# Substitutions in a minibinder against UPF0235 protein J7497_12175

The target was the bacterial UPF0235 protein J7497_12175.

Target sequence: MAHENIRGNILNVRVTPRASSNRIQVIEQPDGTQLIRVYVTVPPEDGKANDAVIKLLAKELDIAQSSLTILSGHTSRNKKIRML

Starting binder sequence: MSEKEKIKKLEKETEKYISFMKNSLADLKKYKKENNVEEFKEEVIVLNKDYAIAMAYIKLLKGLSKNVEKWIKEAEEVIKEFKELEKELEKLNQ

Here is the predicted structure of the unmutated complex.
């Protein structure tokens, strides 16, 4: 099911690997922007976490995985992800 | 939106952040078991932020929702458990 409160085409994402469950939490920040916390059970190795993040976001937003592009932070927990 | 619907929305937000705290606690238990100090410390920051948000919503709902006492109890139990885990992790790394 889509997260109705997610706004904008650029998502500010913070990834927690090796989490106990796959989940998304949307945090409204004081400056009016959103932080999207994405938890994935997979280890942080490059590629695995990124694939899991894209898969989980696409599912929760009810969009194709190809609609999401990591713009920055491919090796960082803090990522910017574009939604086309 | 009616006043009742606004109160129900605030109640849903409160439950959301209590749930986030409980999810964080599950992760803290895993990180303590793994002796994963780095991830433990990161998740403590997340937990404390969610607690502050939950308590802010509870403050708005005092006198308006019958669930306020329940939520306070749930949030404080999570805090109690995380602090026990934190103490145990510190002992392992002394």
């Amino acid at each position: 099911m889509a997260h109705e409160n997610i706004r904008g085409n650029i998502l500010n994402v913070r990834v927690t690997p090796r989490a106990s469950s796959n989940r998304i939490q949307v945090i409204e920040q004081p400056d009016g922007t959103q932080l999207i916390r994405v938890y994935v059970t997979v280890p942080p190795e490059d590629g695995k976490a990124n694939d899991a993040v894209i898969k989980l976001l696409a599912k929760e937003l009810d969009i194709a995985q190809s609609s999401l592009t990591i713009l920055s932070g491919h090796t960082s927990r803090n990522k910017k992800i574009r939604m086309l | 939106m009616s006043e009742k619907e606004k109160i129900k929305k605030l109640e849903k937000e409160t439950e959301k952040y209590i749930s986030f705290m409980k999810n964080s606690l599950a992760d803290l238990k895993k990180y303590k078991k793994e002796n994963n100090v780095e991830e433990f410390k990161e998740e403590v920051i997340v937990l404390n932020k969610d607690y502050a948000i939950a308590m802010a919503y509870i403050k708005l709902l005092k006198g308006l929702s019958k669930n306020v006492e329940k939520w306070i109890k749930e949030a404080e139990e999570v805090i109690k458990e995380f602090k026990e885990l934190e103490k145990e992790l510190e002992k392992l790394n002394q």

All structures and binding effects described here were inferred by computation, not observed in experiments.

## Step 1: A26K and D50Q

Together, A26K and D50Q were predicted to be helpful, and the variant became the current lead. Binder position 26, in helix 1, only grazed target S20 before and after. In helix 2, position 50 exchanged a salt bridge with target R37 for a hydrogen bond to Q25. Binder K30 also settled against target A19 and S20. Neither substitution could be credited alone.

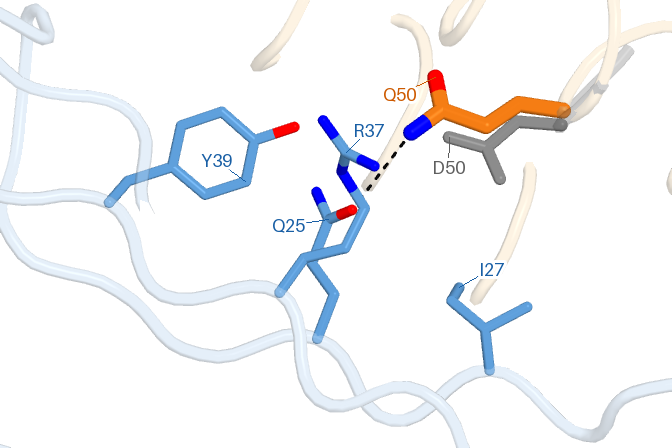
D50Q near target Q25, I27, R37 and Y39, with the old side chain gray, the new one orange and target residues blue. Throughout, dashed lines are the polar contacts of just the one model drawn; some don't hold up in repeat predictions, and the text doesn't count them.

## Step 2: D27M

D27M was predicted to be very harmful. Binder D27, in helix 1, had packed against target A19, hydrogen-bonded to the backbone and side chain of S20, and formed a salt bridge with R23. Methionine has no carboxylate to sustain that network, which probably explained why no reliable binding pose emerged.

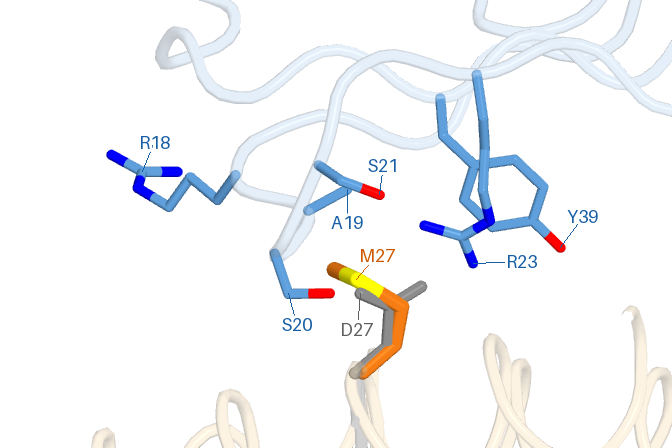
D27M, overlaid on the earlier pose, near target A19, S20 and R23.

## Step 3: E42Q and V46L

With E42Q and V46L, the modelled interface deteriorated sharply. In helix 2, binder E42 had formed a salt bridge with target R14, while V46 lay against R37. The variant could not be placed with confidence. Either the lost charge or the longer leucine might have been responsible.

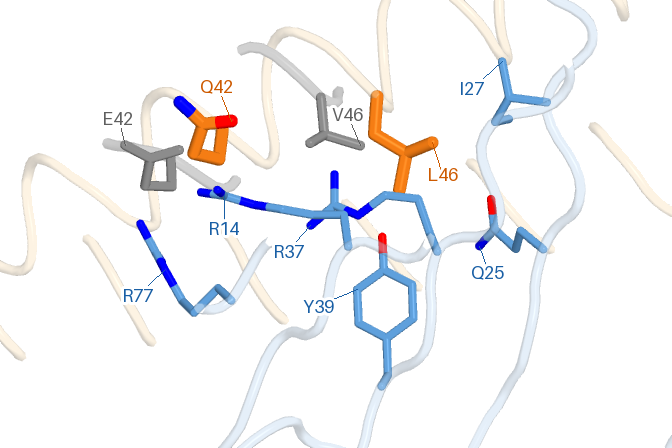
E42Q and V46L near target R14, R37 and R77.

## Step 4: Y17E

Y17E was computed to be strongly unfavorable. The ring of binder Y17, in helix 1, had rested on target I27. Glutamate offered this nonpolar strand residue a charge in place of an aromatic surface, a likely reason that the pose became uncertain.

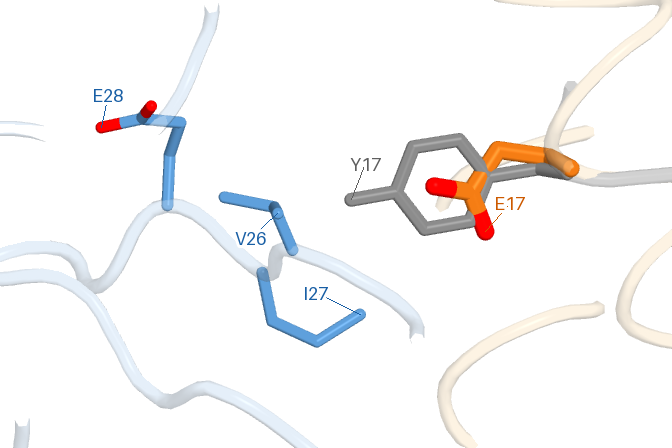
Y17E, overlaid on the earlier pose, near target V26, I27 and E28.

## Step 5: Q50L

Q50L was predicted to be beneficial and was carried forward. Binder position 50 gave up its hydrogen bond to target Q25, and the leucine only brushed I27. Meanwhile, binder Y17 gained a hydrogen bond to the backbone of target E28. With so little contact from leucine itself, the benefit may have been indirect.

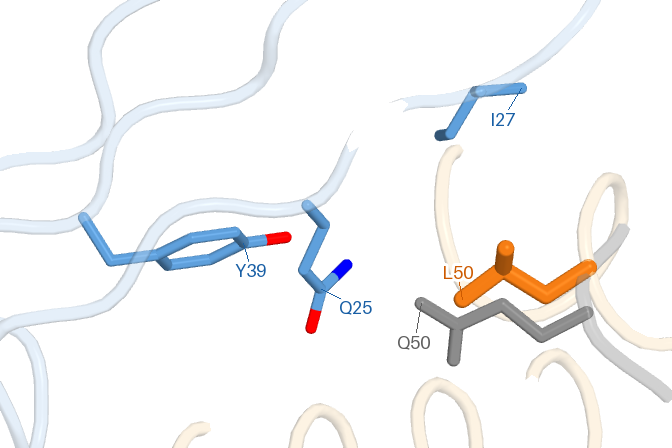
Q50L near target Q25, I27 and Y39.

## Step 6: K30V and E39R

Combining K30V with E39R was predicted to be highly deleterious, and left no dependable pose. Binder K30 had hydrogen-bonded to the backbone of target R18 and packed against A19 and S20. Binder E39, in helix 2, had touched target P17 and formed a salt bridge with R77. Valine cannot supply lysine's hydrogen bond, and arginine could repel R77, but these effects were not separated.

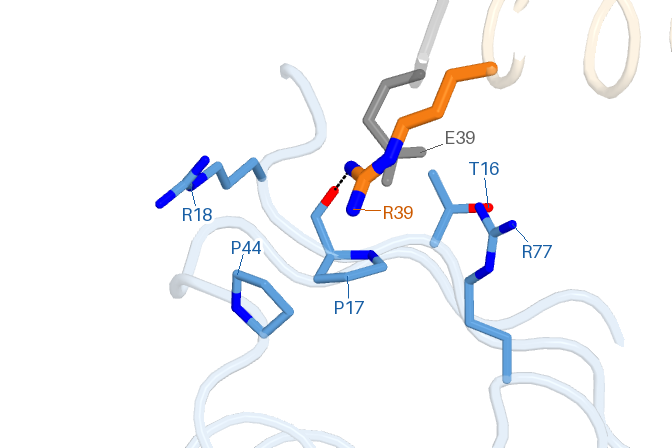
E39R near target P17, R18 and R77.

## Step 7: D27Y

The modelled interface deteriorated severely with D27Y, and no convincing pose remained. Tyrosine can form hydrogen bonds, but its bulky, neutral ring was presumably a poor replacement for a compact acid that engaged target S20 and R23 at once.

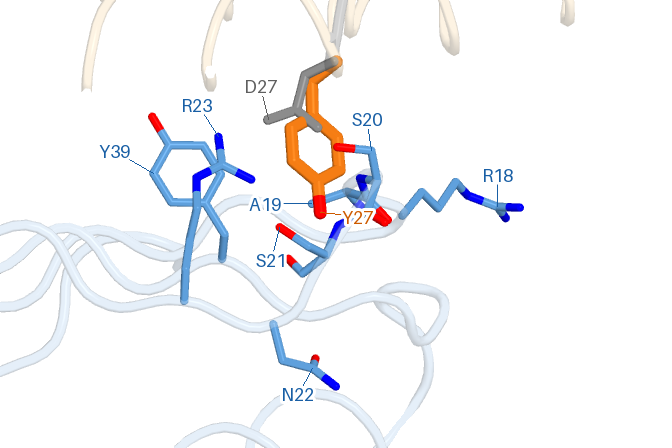
D27Y, overlaid on the earlier pose, near target A19, S20 and R23.

## Step 8: K16Y and N23Q

K16Y and N23Q, both in helix 1, were computed to be very unfavorable as a pair. Binder position 16 went from grazing target V26 to grazing M1 and E4. Binder Q23 kept the packing against target R23 and added a hydrogen bond to it. Elsewhere, binder Y17 gained a hydrogen bond to the target V26 backbone but left I27, and binder E39 left target P17. The lost packing may have outweighed the new bonds.

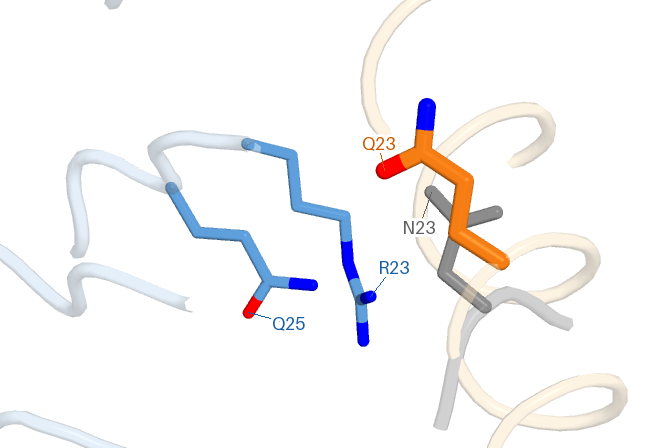
N23Q near target R23 and Q25.

## Step 9: D27S

D27S was predicted to do substantial harm, with the binder no longer placed reliably. Serine is small and polar, so excess bulk could not be the common problem at binder position 27. The likelier cause was loss of the carboxylate that bound target S20 and R23.

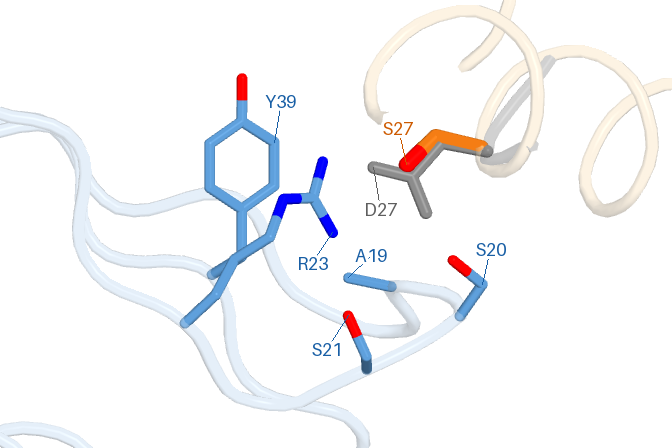
D27S, overlaid on the earlier pose, near target A19, S20 and R23.

## Step 10: E39I

E39I was computed to be unfavorable. Binder position 39 lost its salt bridge to target R77, and isoleucine packed against T16, P17 and R77 instead. Binder E42 took up a salt bridge with R77, but binder Y17 lost its packing on target I27. The branch close to isoleucine's backbone may have fitted awkwardly and shifted the binder.

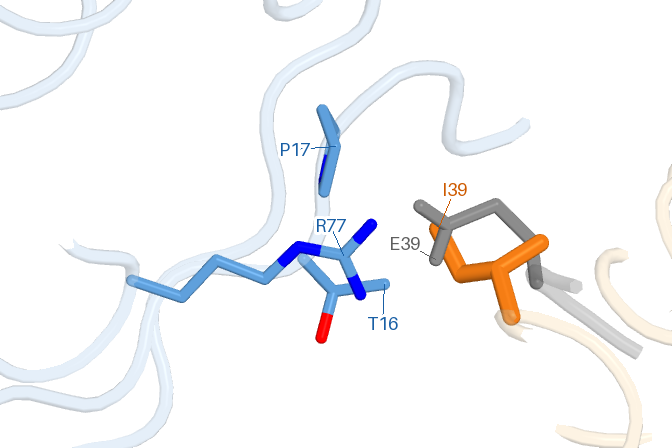
E39I near target T16, P17 and R77.

## Step 11: S24R

S24R was predicted to be strongly deleterious. Binder S24, in helix 1, had made only marginal contact with target R23 and Y39, yet arginine left the pose unresolved. A long, positive side chain may have crowded this spot or repelled R23.

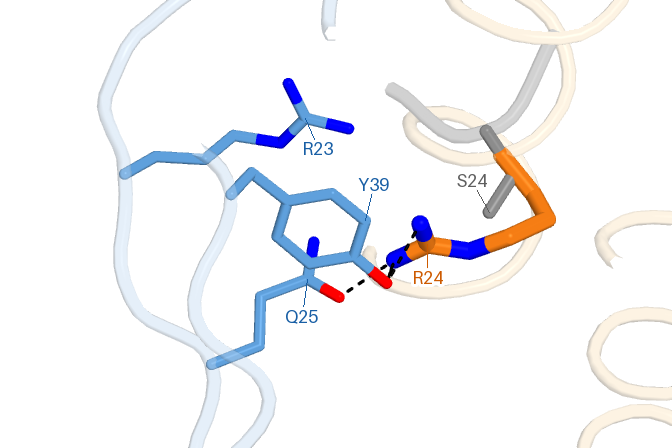
S24R near target R23, Q25 and Y39.

## Step 12: E39L

The modelled interface improved with E39L, which joined the current lead. Binder L39 packed against target P17 and R18. Its position lost the salt bridge to R77, but binder E42 gained salt bridges with target R77 and R37. Binder Y17 lost its hydrogen bond to the target E28 backbone. Since isoleucine had fared worse despite a similar handover of R77, leucine's shape probably mattered beyond its nonpolar character.

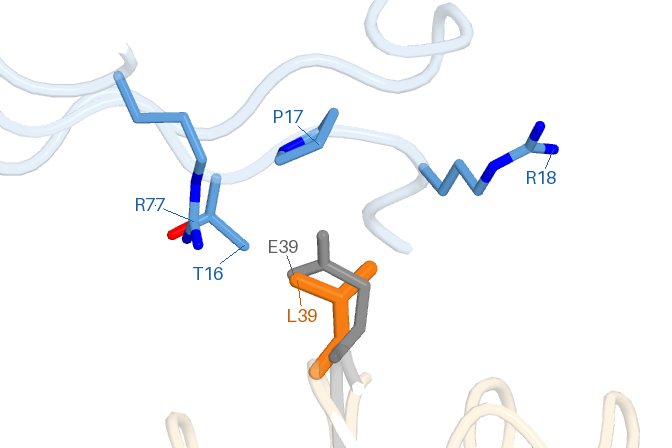
E39L near target P17, R18 and R77.

## Step 13: D27W

D27W was computed to be highly unfavorable and gave no trustworthy pose. Tryptophan's broad ring offered packing surface but, like the other replacements for binder D27, no negative charge for target R23 and no carboxylate to accept hydrogen bonds from S20.

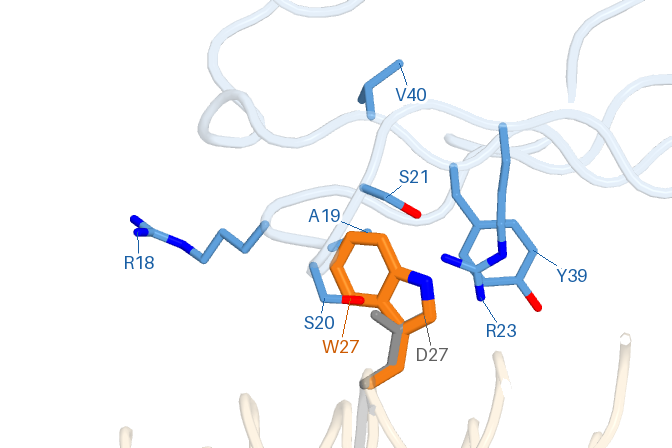
D27W, overlaid on the earlier pose, near target A19, S20 and R23.

## Step 14: Y31D

Y31D caused the modelled interface to deteriorate markedly. Binder Y31, in helix 1, had hydrogen-bonded to the backbone of target P17 and leaned on R18. Aspartate made no stable contact with the target. Although its charge complements arginine, it was probably too short to reach this loop.

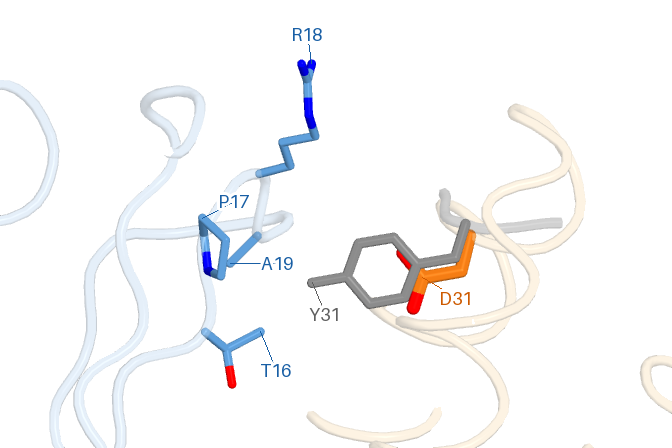
Y31D near target P17, R18 and A19.

## Step 15: S24L and E43W

The pairing of S24L and E43W was predicted to be very harmful. Binder S24 had only skimmed target R23, whereas E43, in helix 2, had both packed against and hydrogen-bonded to target Y39. No credible pose survived. Added bulk at either position, or loss of the hydrogen bond, could have been the cause.

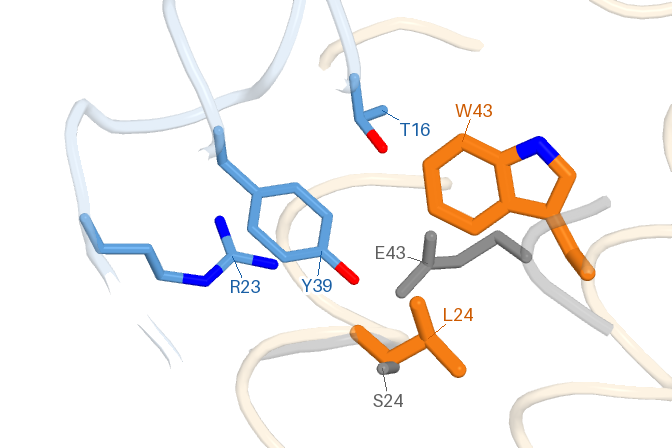
S24L and E43W, overlaid on the earlier pose, near target T16, R23 and Y39.

## Step 16: F20V

F20V was predicted to be severely deleterious. Binder position 20, in helix 1, packed against target Q25 with either residue, so the contacts did not explain the drop. Valine's smaller surface and weaker preference for helices were possible contributors.

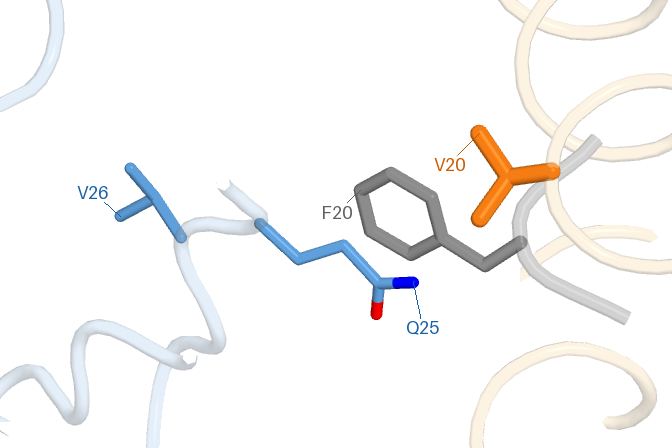
F20V near target Q25 and V26.

## Step 17: E43R

E43R was computed to be strongly unfavorable, leaving the binder's placement in doubt. Binder E43 had been well suited to accept a hydrogen bond from target Y39. Arginine, like tryptophan, is larger and a donor, and it also brought positive charge to an arginine-rich surface.

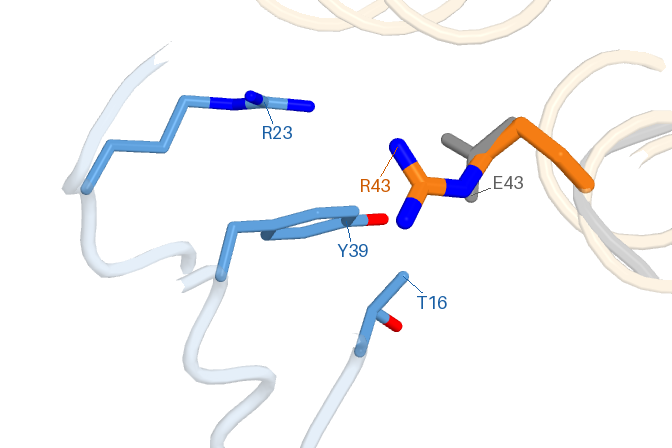
E43R, overlaid on the earlier pose, near target T16, R23 and Y39.

## Step 18: F20A and E42A

Under F20A and E42A, the modelled interface deteriorated greatly and no firm pose was found. The substitutions removed both the binder ring that lay on target Q25 and the binder acid that bridged target R14, R37 and R77. Either loss might have sufficed.

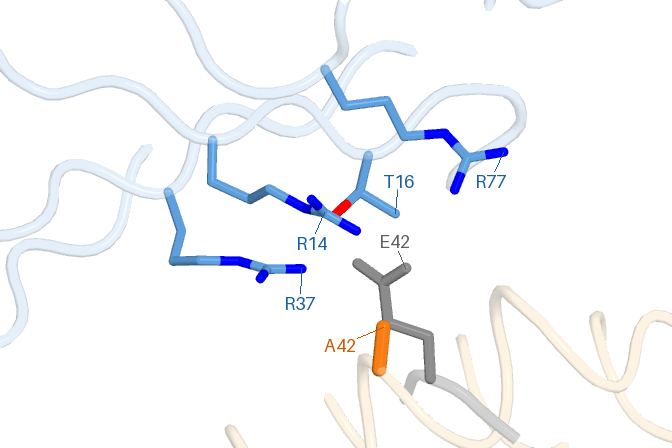
E42A near target R14, R37 and R77.

## Step 19: L50D

L50D was predicted to be helpful and was kept. Binder L50 had been in faint contact with target Q25 and I27, whereas aspartate restored the salt bridge to R37, which binder E42 released. Binder K16 gained a hydrogen bond to the target V26 backbone, binder F20 reached target I27, and binder D27 packed against target Y39. Earlier moves away from aspartate had also been computed as favorable, so the preference here may have depended on other residues, such as binder L39.

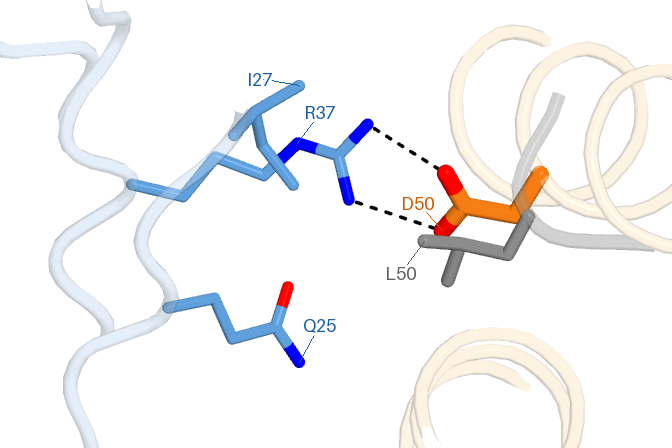
L50D near target Q25, I27 and R37.

## The resulting design

Step 19 gave the best design overall, with a confidently modelled interface predicted to be far more favorable than the starting one. Because position 50 returned to aspartate, only A26K and E39L distinguished it from the start.

Final binder sequence: MSEKEKIKKLEKETEKYISFMKNSLKDLKKYKKENNVELFKEEVIVLNKDYAIAMAYIKLLKGLSKNVEKWIKEAEEVIKEFKELEKELEKLNQ

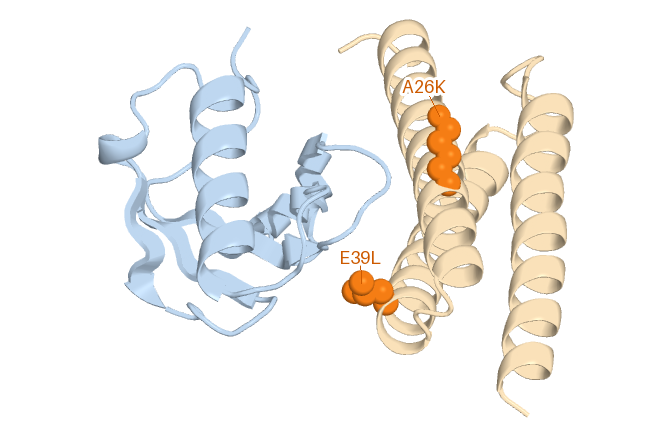
The final complex, with the target pale blue, the binder pale orange and side chains that differ from the start as orange spheres.

## What the target wants from a binder

The predictions favored acids facing the target's arginines. Binder D27, which engaged target S20 and R23, tolerated none of the replacements tried. In the best design, binder E42 paired with target R14 and R77, E38 with R77, and D50 with R37, although position 50 also accepted neutral residues. Binder E43 supplied an acceptor for target Y39.

Aromatic residues were favored at binder Y17 and F20, over target I27 and Q25, and at binder Y31, against the target loop at P17 and R18. Leucine at binder position 39 suited that loop better than glutamate or isoleucine. Binder K16, N23, K30 and V46 added backbone hydrogen bonds or packing, but like K26 they were never varied alone.

The predictions argued against removing the acid at binder position 27, shrinking the aromatic residues, enlarging S24, or introducing arginine close to the target's own positive charges.